Target, a LysR family transcriptional regulator from the Pseudomonas syringae group (possibly one domain of it): MAMDRLKAMANFVRIVDSGSLSAAADITGQSVASLVRSLAALESHLGVRLLNRSTRRMALTDEGEEYLHWSRRMLADFDDMEHRLDGRDGVVLTVA

Starting binder, a nanobody numbered sequentially along its chain: QVQLVESGGGLVQPGGSLRLSCAASGSISGILLIGWYRQAPGEQRESVASMLPDGGTHYADSVKGRFTISRDNAKNTVALQMNSLKPEDTAVYYCHAIVWEGRGPVDYWGQGTQVTVSS

Computed backbone of the complex, before any changes:
């Protein structure tokens, strides 16, 4: 579903921006399990890995960097469209 | 497939301690997350503590500072040290894992172990 994908994109961007799954969970109020499942489901759907799964620190794959770039653009454009319709508050799209 | 077996539950007085253990076996190389959930009668199952492959941990606010999750890689076990127990911690505790299997994530649950905190 397109709405499920937007939520997964937003979760992915938040995980990257926060630097860890744990930090993203704290910021979003979502469980770590929910974020892990969301990311894994997104990767399964895409058929690629976006982040490394090793015991090392979190790192983007080449595919992950490309998807991040597109995800940020798409989320920003969606937010910009809704902001213009609202006309007042600078509302930021939240996927919740 | 993965199997999770919990142990260490029991009856304890308020202020007491318990240590739960979860033994993981089978195709464990794909574990994306392992940890503990709990469920009290009439309530939703809630996350208590989680551990990521890189050793990162996360705790529910209600248990932060009292509970500690740890892992023994040699034994493929995950433990939950529960200190300063309160009656509100009374629940069935479940070991939980998210595992990448072939095409995507799969959840696994243990059978649960009862923890009762009562005076």

The site is largely helical. The binder's CDR1 rests against target V32, A33 and V36, CDR2 reaches L21, S22 and D26, and CDR3 lies along the helix from A33 to S44. All structures and binding effects here are model predictions, and experiments might show otherwise. Each trial mutates the template, meaning the best design so far.

## Trial 1: positions 32, 54 and 103

Q: Binder L32 touches target V36 and R53, D54 touches target T55, and R103 makes a backbone hydrogen bond with target S44. Would L32P+D54L+R103G be a predicted gain or loss for binding?

A: A large loss. No reliable pose emerges, and the three mutations' effects cannot be separated here.

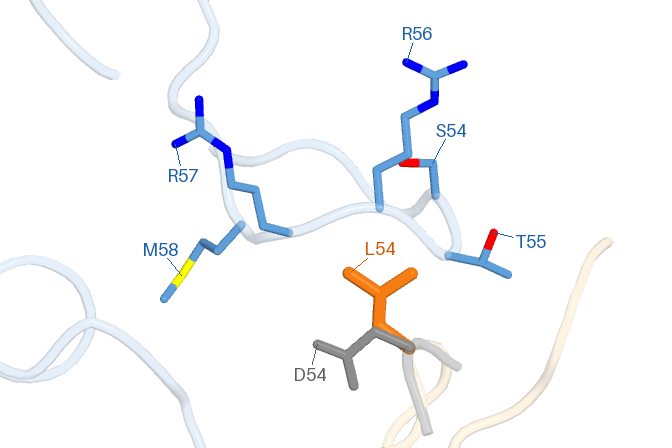
D54L on the template's pose near target T55 and R56, with the old side chain gray, the new one orange and target residues blue. These views use one predicted model apiece and draw its polar contacts as dashes; the discussion ignores those that don't recur across predictions.

## Trial 2: positions 52, 104 and 105

Q: Binder L52 contacts target L21, G104 grazes target S44, and P105 rests on target A40 and A41. Is binding predicted to be better with L52I+G104H+P105L?

A: No, much worse, and the binder's placement becomes uncertain. Replacing a flexible glycine and an adjacent rigid proline may reshape CDR3, though L52I could also be responsible.

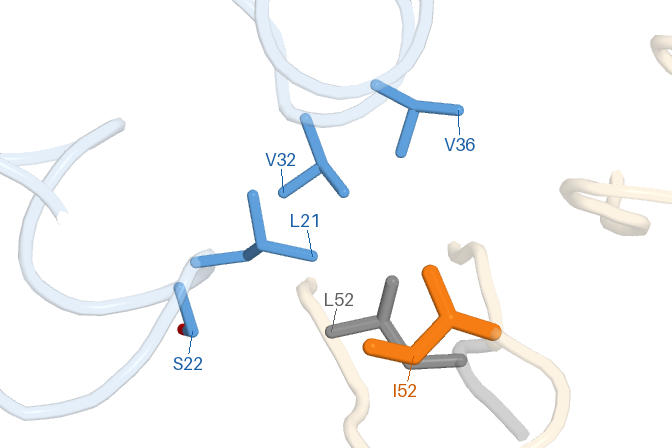
L52I beside target L21, S22, V32 and V36.

## Trial 3: position 54

Q: Binder D54, in CDR2, touches target T55. Does D54L alone strengthen or weaken the modelled complex?

A: It weakens it greatly. The leucine touches target T55 and R56, polar company for a hydrophobic side chain, but these contacts hardly explain so large a drop.

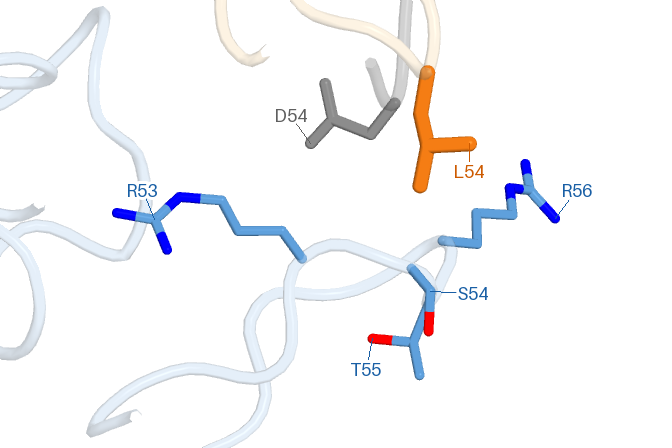
D54L beside target T55 and R56.

## Trial 4: positions 54, 56 and 98

Q: Binder D54 touches target T55, G56 has no consistent partner, and I98 in CDR3 lies against target A33, V36 and R37. Should we expect D54H+G56S+I98E to make the binder stick better?

A: No, predicted binding is far worse, with no dependable pose. A charged glutamate beside nonpolar target A33 and V36 is a plausible cause, but it is not tested separately.

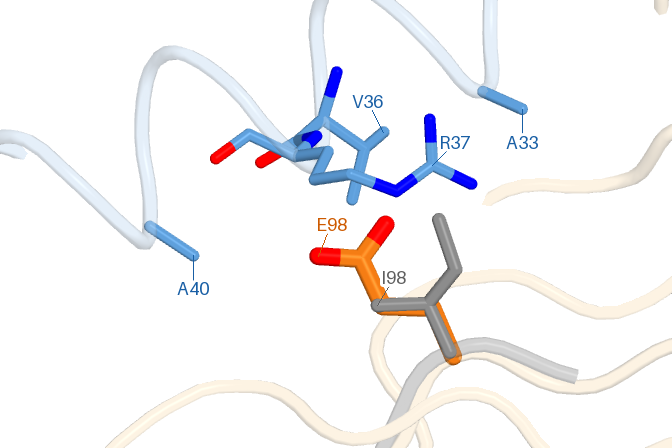
I98E on the template's pose near target A33, V36 and R37.

## Trial 5: position 54

Q: Binder D54 still sits by target T55. Is the D54H variant predicted to bind more strongly?

A: No, it appears comparable, so the template stays. Histidine touches target T55 and R56. The aspartate's charge seems dispensable, which points to G56S, I98E or the combination for the loss in trial 4.

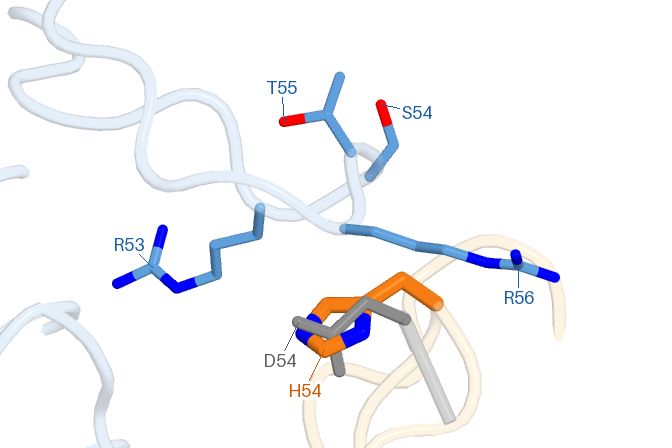
D54H beside target T55 and R56.

## Trial 6: position 32

Q: Binder L32, in CDR1, leans on target V36 and R53. Does L32P improve predicted recognition of the target?

A: No, recognition worsens sharply, and the model cannot place the binder reliably. Proline has less reach than leucine and constrains the backbone, so it probably disrupts the fit against target V36.

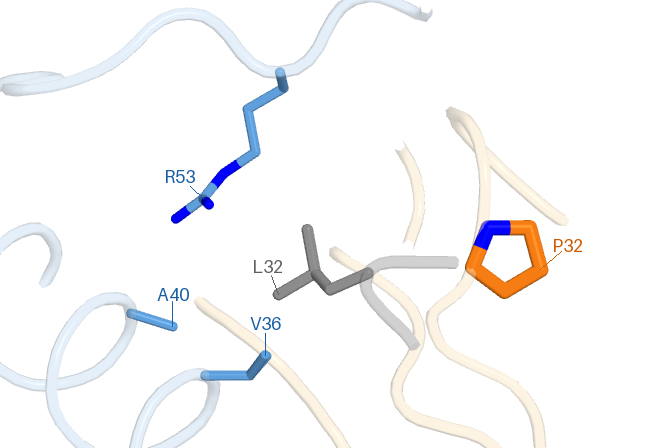
L32P on the template's pose near target V36, A40 and R53.

## Trial 7: position 32

Q: Glutamine is a polar, similarly sized replacement for binder L32, which contacts target V36 and R53. Would L32Q be a predicted gain or loss?

A: A large loss, again without a trustworthy pose. Together with the proline result, this suggests that the position needs leucine's combination of reach and nonpolar surface.

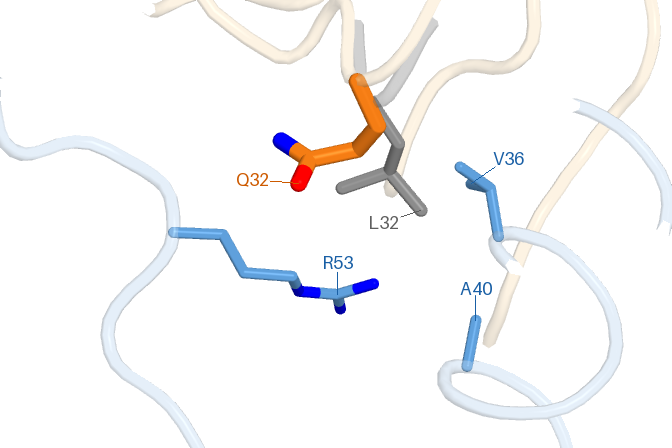
L32Q near target V36, A40 and R53.

## Trial 8: positions 33, 52 and 96

Q: Binder L33 covers target V32, A33 and V36, L52 touches target L21, and H96 brushes target A33 and R37. Is binding predicted to be better with L33D+L52R+H96N?

A: No, worse, and the pose shifts. Binder D33 hydrogen-bonds to the backbone of target A33 but loses V36. Binder R52 leaves target L21, forming a hydrogen bond with S22 and a salt bridge with D26, while binder N96 hydrogen-bonds to target R37. Binder H58 loses its bond to target D26. The new polar links apparently fail to repay the lost contacts, several of them hydrophobic.

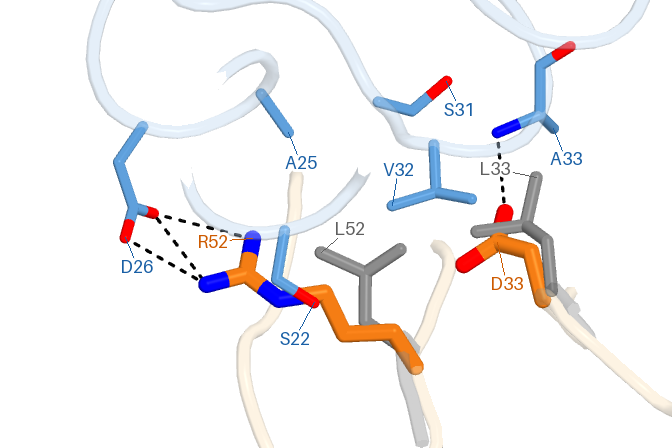
L52R and L33D near target S22, D26, V32 and A33, with the old binder laid onto the new pose.

## Trial 9: positions 57 and 100

Q: Binder T57 makes a backbone hydrogen bond with target S22, and W100 lies over target A40, E43 and S44. Does T57N+W100R strengthen or weaken the modelled complex?

A: It strengthens it, and this becomes the template. Binder R100 forms a salt bridge with target E43 and touches R49 despite their shared positive charge. Binder N57 only grazes target S22. Elsewhere, binder P105 gains target R37, while binder L33 loses target V32, I98 loses R37 and R103 loses its bond to S44. The salt bridge is the likeliest benefit, though neither mutation is tested alone.

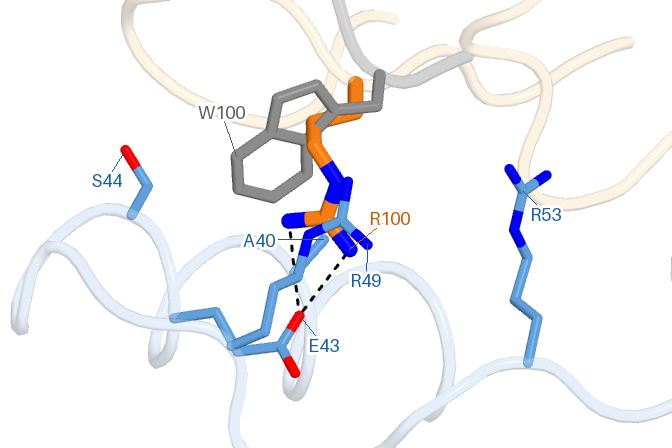
W100R near target A40, E43, S44 and R49.

## Trial 10: position 98

Q: Binder I98 now sits against target A33 and V36. Should we expect I98W to make the binder stick better?

A: No, predicted binding is much worse, and no convincing pose is found. Tryptophan is hydrophobic too, but its double ring is probably too bulky this close to the target helix.

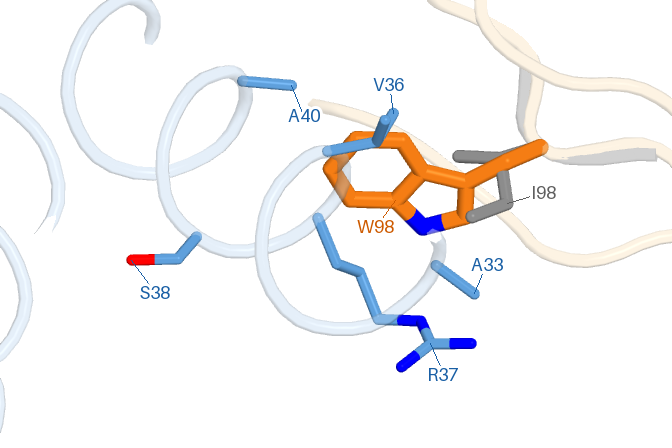
I98W on the template's pose near target A33, V36, R37 and A40.

## Trial 11: position 98

Q: Phenylalanine offers a smaller ring where binder I98 meets target A33 and V36. Is the I98F variant predicted to bind more strongly?

A: No, it appears to bind far more weakly, with its placement unresolved. Both aromatic results suggest that this spot favors a compact aliphatic shape over extra hydrophobic area.

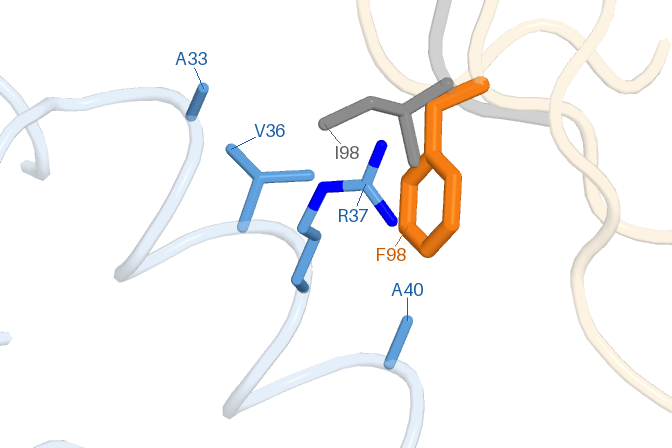
I98F near target A33, V36, R37 and A40.

## Trial 12: positions 29, 33 and 105

Q: Binder S29 has no regular partner, L33 touches target A33 and V36, and P105 spans target R37, A40 and A41. Does S29H+L33I+P105G improve predicted recognition?

A: No, recognition worsens greatly. Binder H29 stays free and I33 keeps the same partners, but G105 only skims target R37. Binder I98 loses target V36, although CDR2 gains some contacts. Losing proline's ring, which supplies both surface and stiffness, is a likely but unisolated cause.

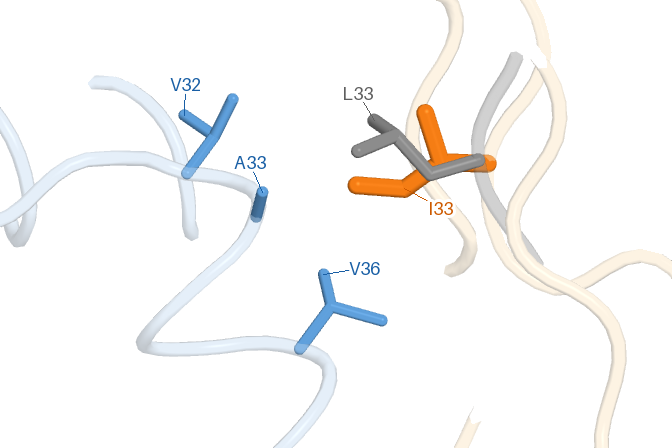
L33I beside target V32, A33 and V36.

## Trial 13: position 54

Q: Binder D54 now makes only glancing contact with target R53, T55 and R56. Would D54T be a predicted gain or loss?

A: A loss. Threonine settles against target T55, and binder L33 regains target V32, so the contacts do not explain the decline.

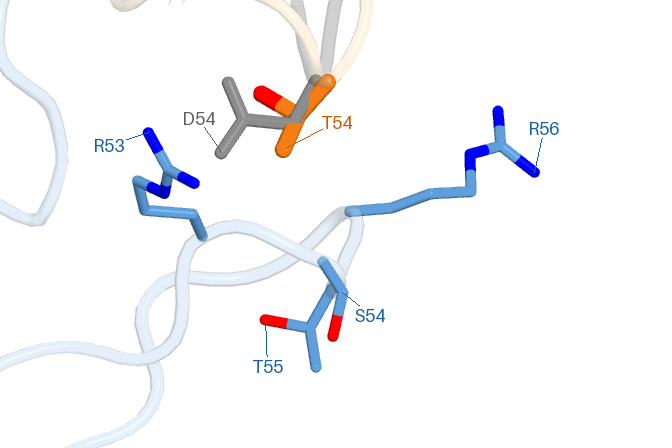
D54T beside target R53, T55 and R56.

## Trial 14: positions 31, 53 and 103

Q: Binder I31 has no lasting target contact, P53 brushes target R53, and R103 brushes target S44. Is binding predicted to be better with I31F+P53Q+R103G?

A: Yes, better, and all three carry forward into the template. The new residues remain just as peripheral, while binder L33 regains target V32. That contact also returns in trial 13, so it is not a sufficient explanation. Exchanging a proline and adding a glycine may let the loops settle differently.

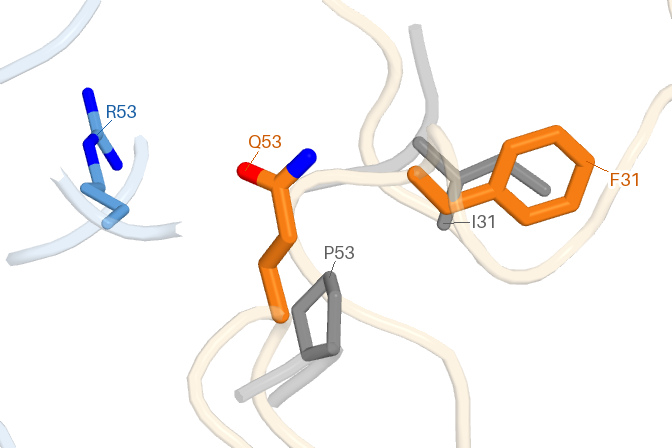
P53Q and I31F, shown with target R53.

## Trial 15: position 54

Q: In this template, the backbone of binder D54 hydrogen-bonds to the backbone of target R53. Does D54L strengthen or weaken the modelled complex?

A: It strengthens it, and the template takes on L54. Leucine nestles among target L21, L51, N52 and M58, a mostly hydrophobic patch. Binder H58 loses its hydrogen bond to target D26, while binder R100 moves away from the like charge of target R53.

In trial 3, the same mutation meets target T55 and R56 and is predicted to hurt badly. The intervening changes, perhaps neighboring P53Q, seem to bring a more suitable surface within its reach.

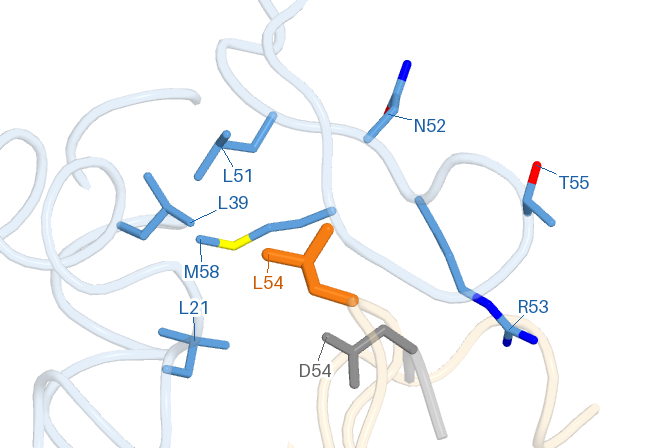
D54L among target L21, L51, N52 and M58.

## Trial 16: positions 96 and 105

Q: Binder H96 lightly touches target A33 and R37, and P105 rests on target R37, A40 and A41. Should we expect H96Y+P105V to make the binder stick better?

A: No, predicted binding is worse. Binder Y96 hydrogen-bonds to target R37, and binder R100 adds hydrogen bonds to target S44 and the A40 backbone. Binder V105, however, keeps only target A40. The poorer fit along the helix may outweigh the added bonds, though the two mutations are not separated.

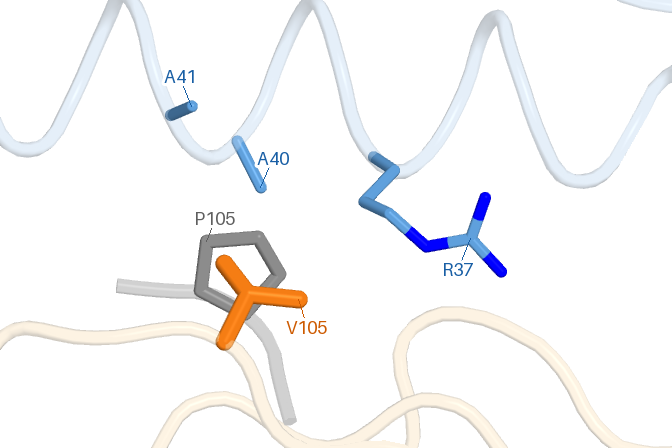
P105V beside target R37, A40 and A41.

## Trial 17: positions 53 and 54

Q: Binder Q53 grazes target R53, and L54 occupies the patch of target L21, L51, N52 and M58. Is the Q53L+L54K variant predicted to bind more strongly?

A: No, it appears to bind much more weakly. Binder L53 touches target R53, and binder K54 leaves the patch for target R53 and S54. Lysine probably gives up hydrophobic burial while bringing positive charge near an arginine, although Q53L may contribute.

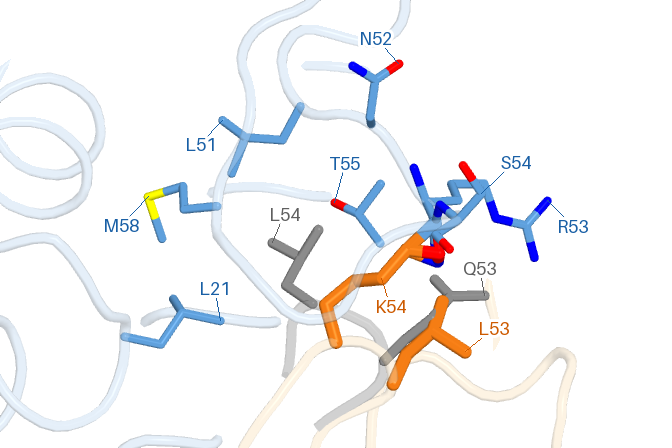
L54K and Q53L near target L21, L51, R53, S54 and M58.

## Trial 18: positions 33, 54 and 107

Q: Binder L33 covers target V32, A33 and V36, L54 fills the patch by target L21 and M58, and D107 forms a salt bridge with target R37. Does L33V+L54R+D107T improve predicted recognition?

A: No, recognition worsens sharply, leaving no credible pose. The mutations shorten a hydrophobic side chain, put charge at a nonpolar patch and remove a salt bridge partner. Any of these could contribute.

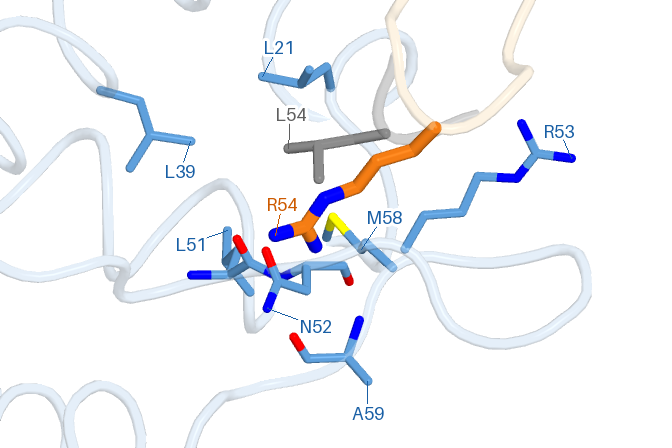
L54R on the template's pose near target L21, L51, N52 and M58.

## The resulting design

The best design comes from trial 15 and carries I31F+P53Q+D54L+T57N+W100R+R103G. It is predicted to bind far better than the start, with a confidently modelled interface.

Its sequence: QVQLVESGGGLVQPGGSLRLSCAASGSISGFLLIGWYRQAPGEQRESVASMLQLGGNHYADSVKGRFTISRDNAKNTVALQMNSLKPEDTAVYYCHAIVREGGGPVDYWGQGTQVTVSS

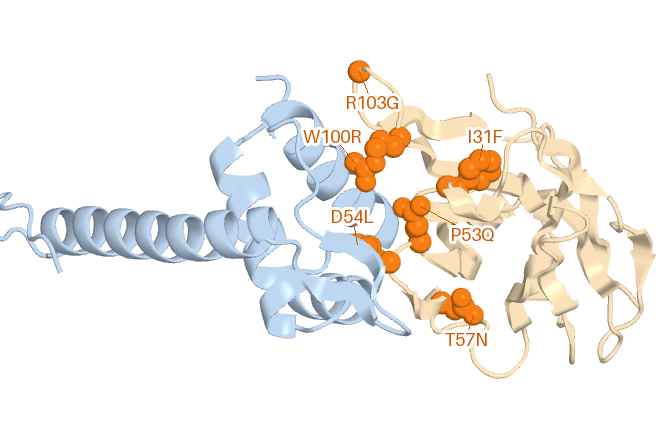
The whole final complex, with the target pale blue, the binder pale orange and side chains that differ from the start as orange spheres.

## What this target wants

The predictions favor a close-fitting aliphatic core, with binder L32, L33 and I98 gathered around target V36. Proline or glutamine at binder position 32 and aromatic rings at 98 are each strongly disfavored on their own. Binder P105 also seems worth keeping against target R37, A40 and A41, though its replacements all come with other mutations.

In CDR2, the favored design has L52 against target L21 and V32, and H58 against target S22 and V32. Leucine at binder position 54 is favored when it can reach target L21, L51, N52 and M58, but not when it faces T55 and R56.

Charge appears most useful where it has a complementary partner, as binder R100 does in target E43 and binder D107 in target R37. The predictions argue against trading the hydrophobic contacts for charged residues or extra hydrogen bonds: every variant that puts a charge in place of leucine or isoleucine at binder position 33, 52, 54 or 98 fares worse, although each carries other mutations too.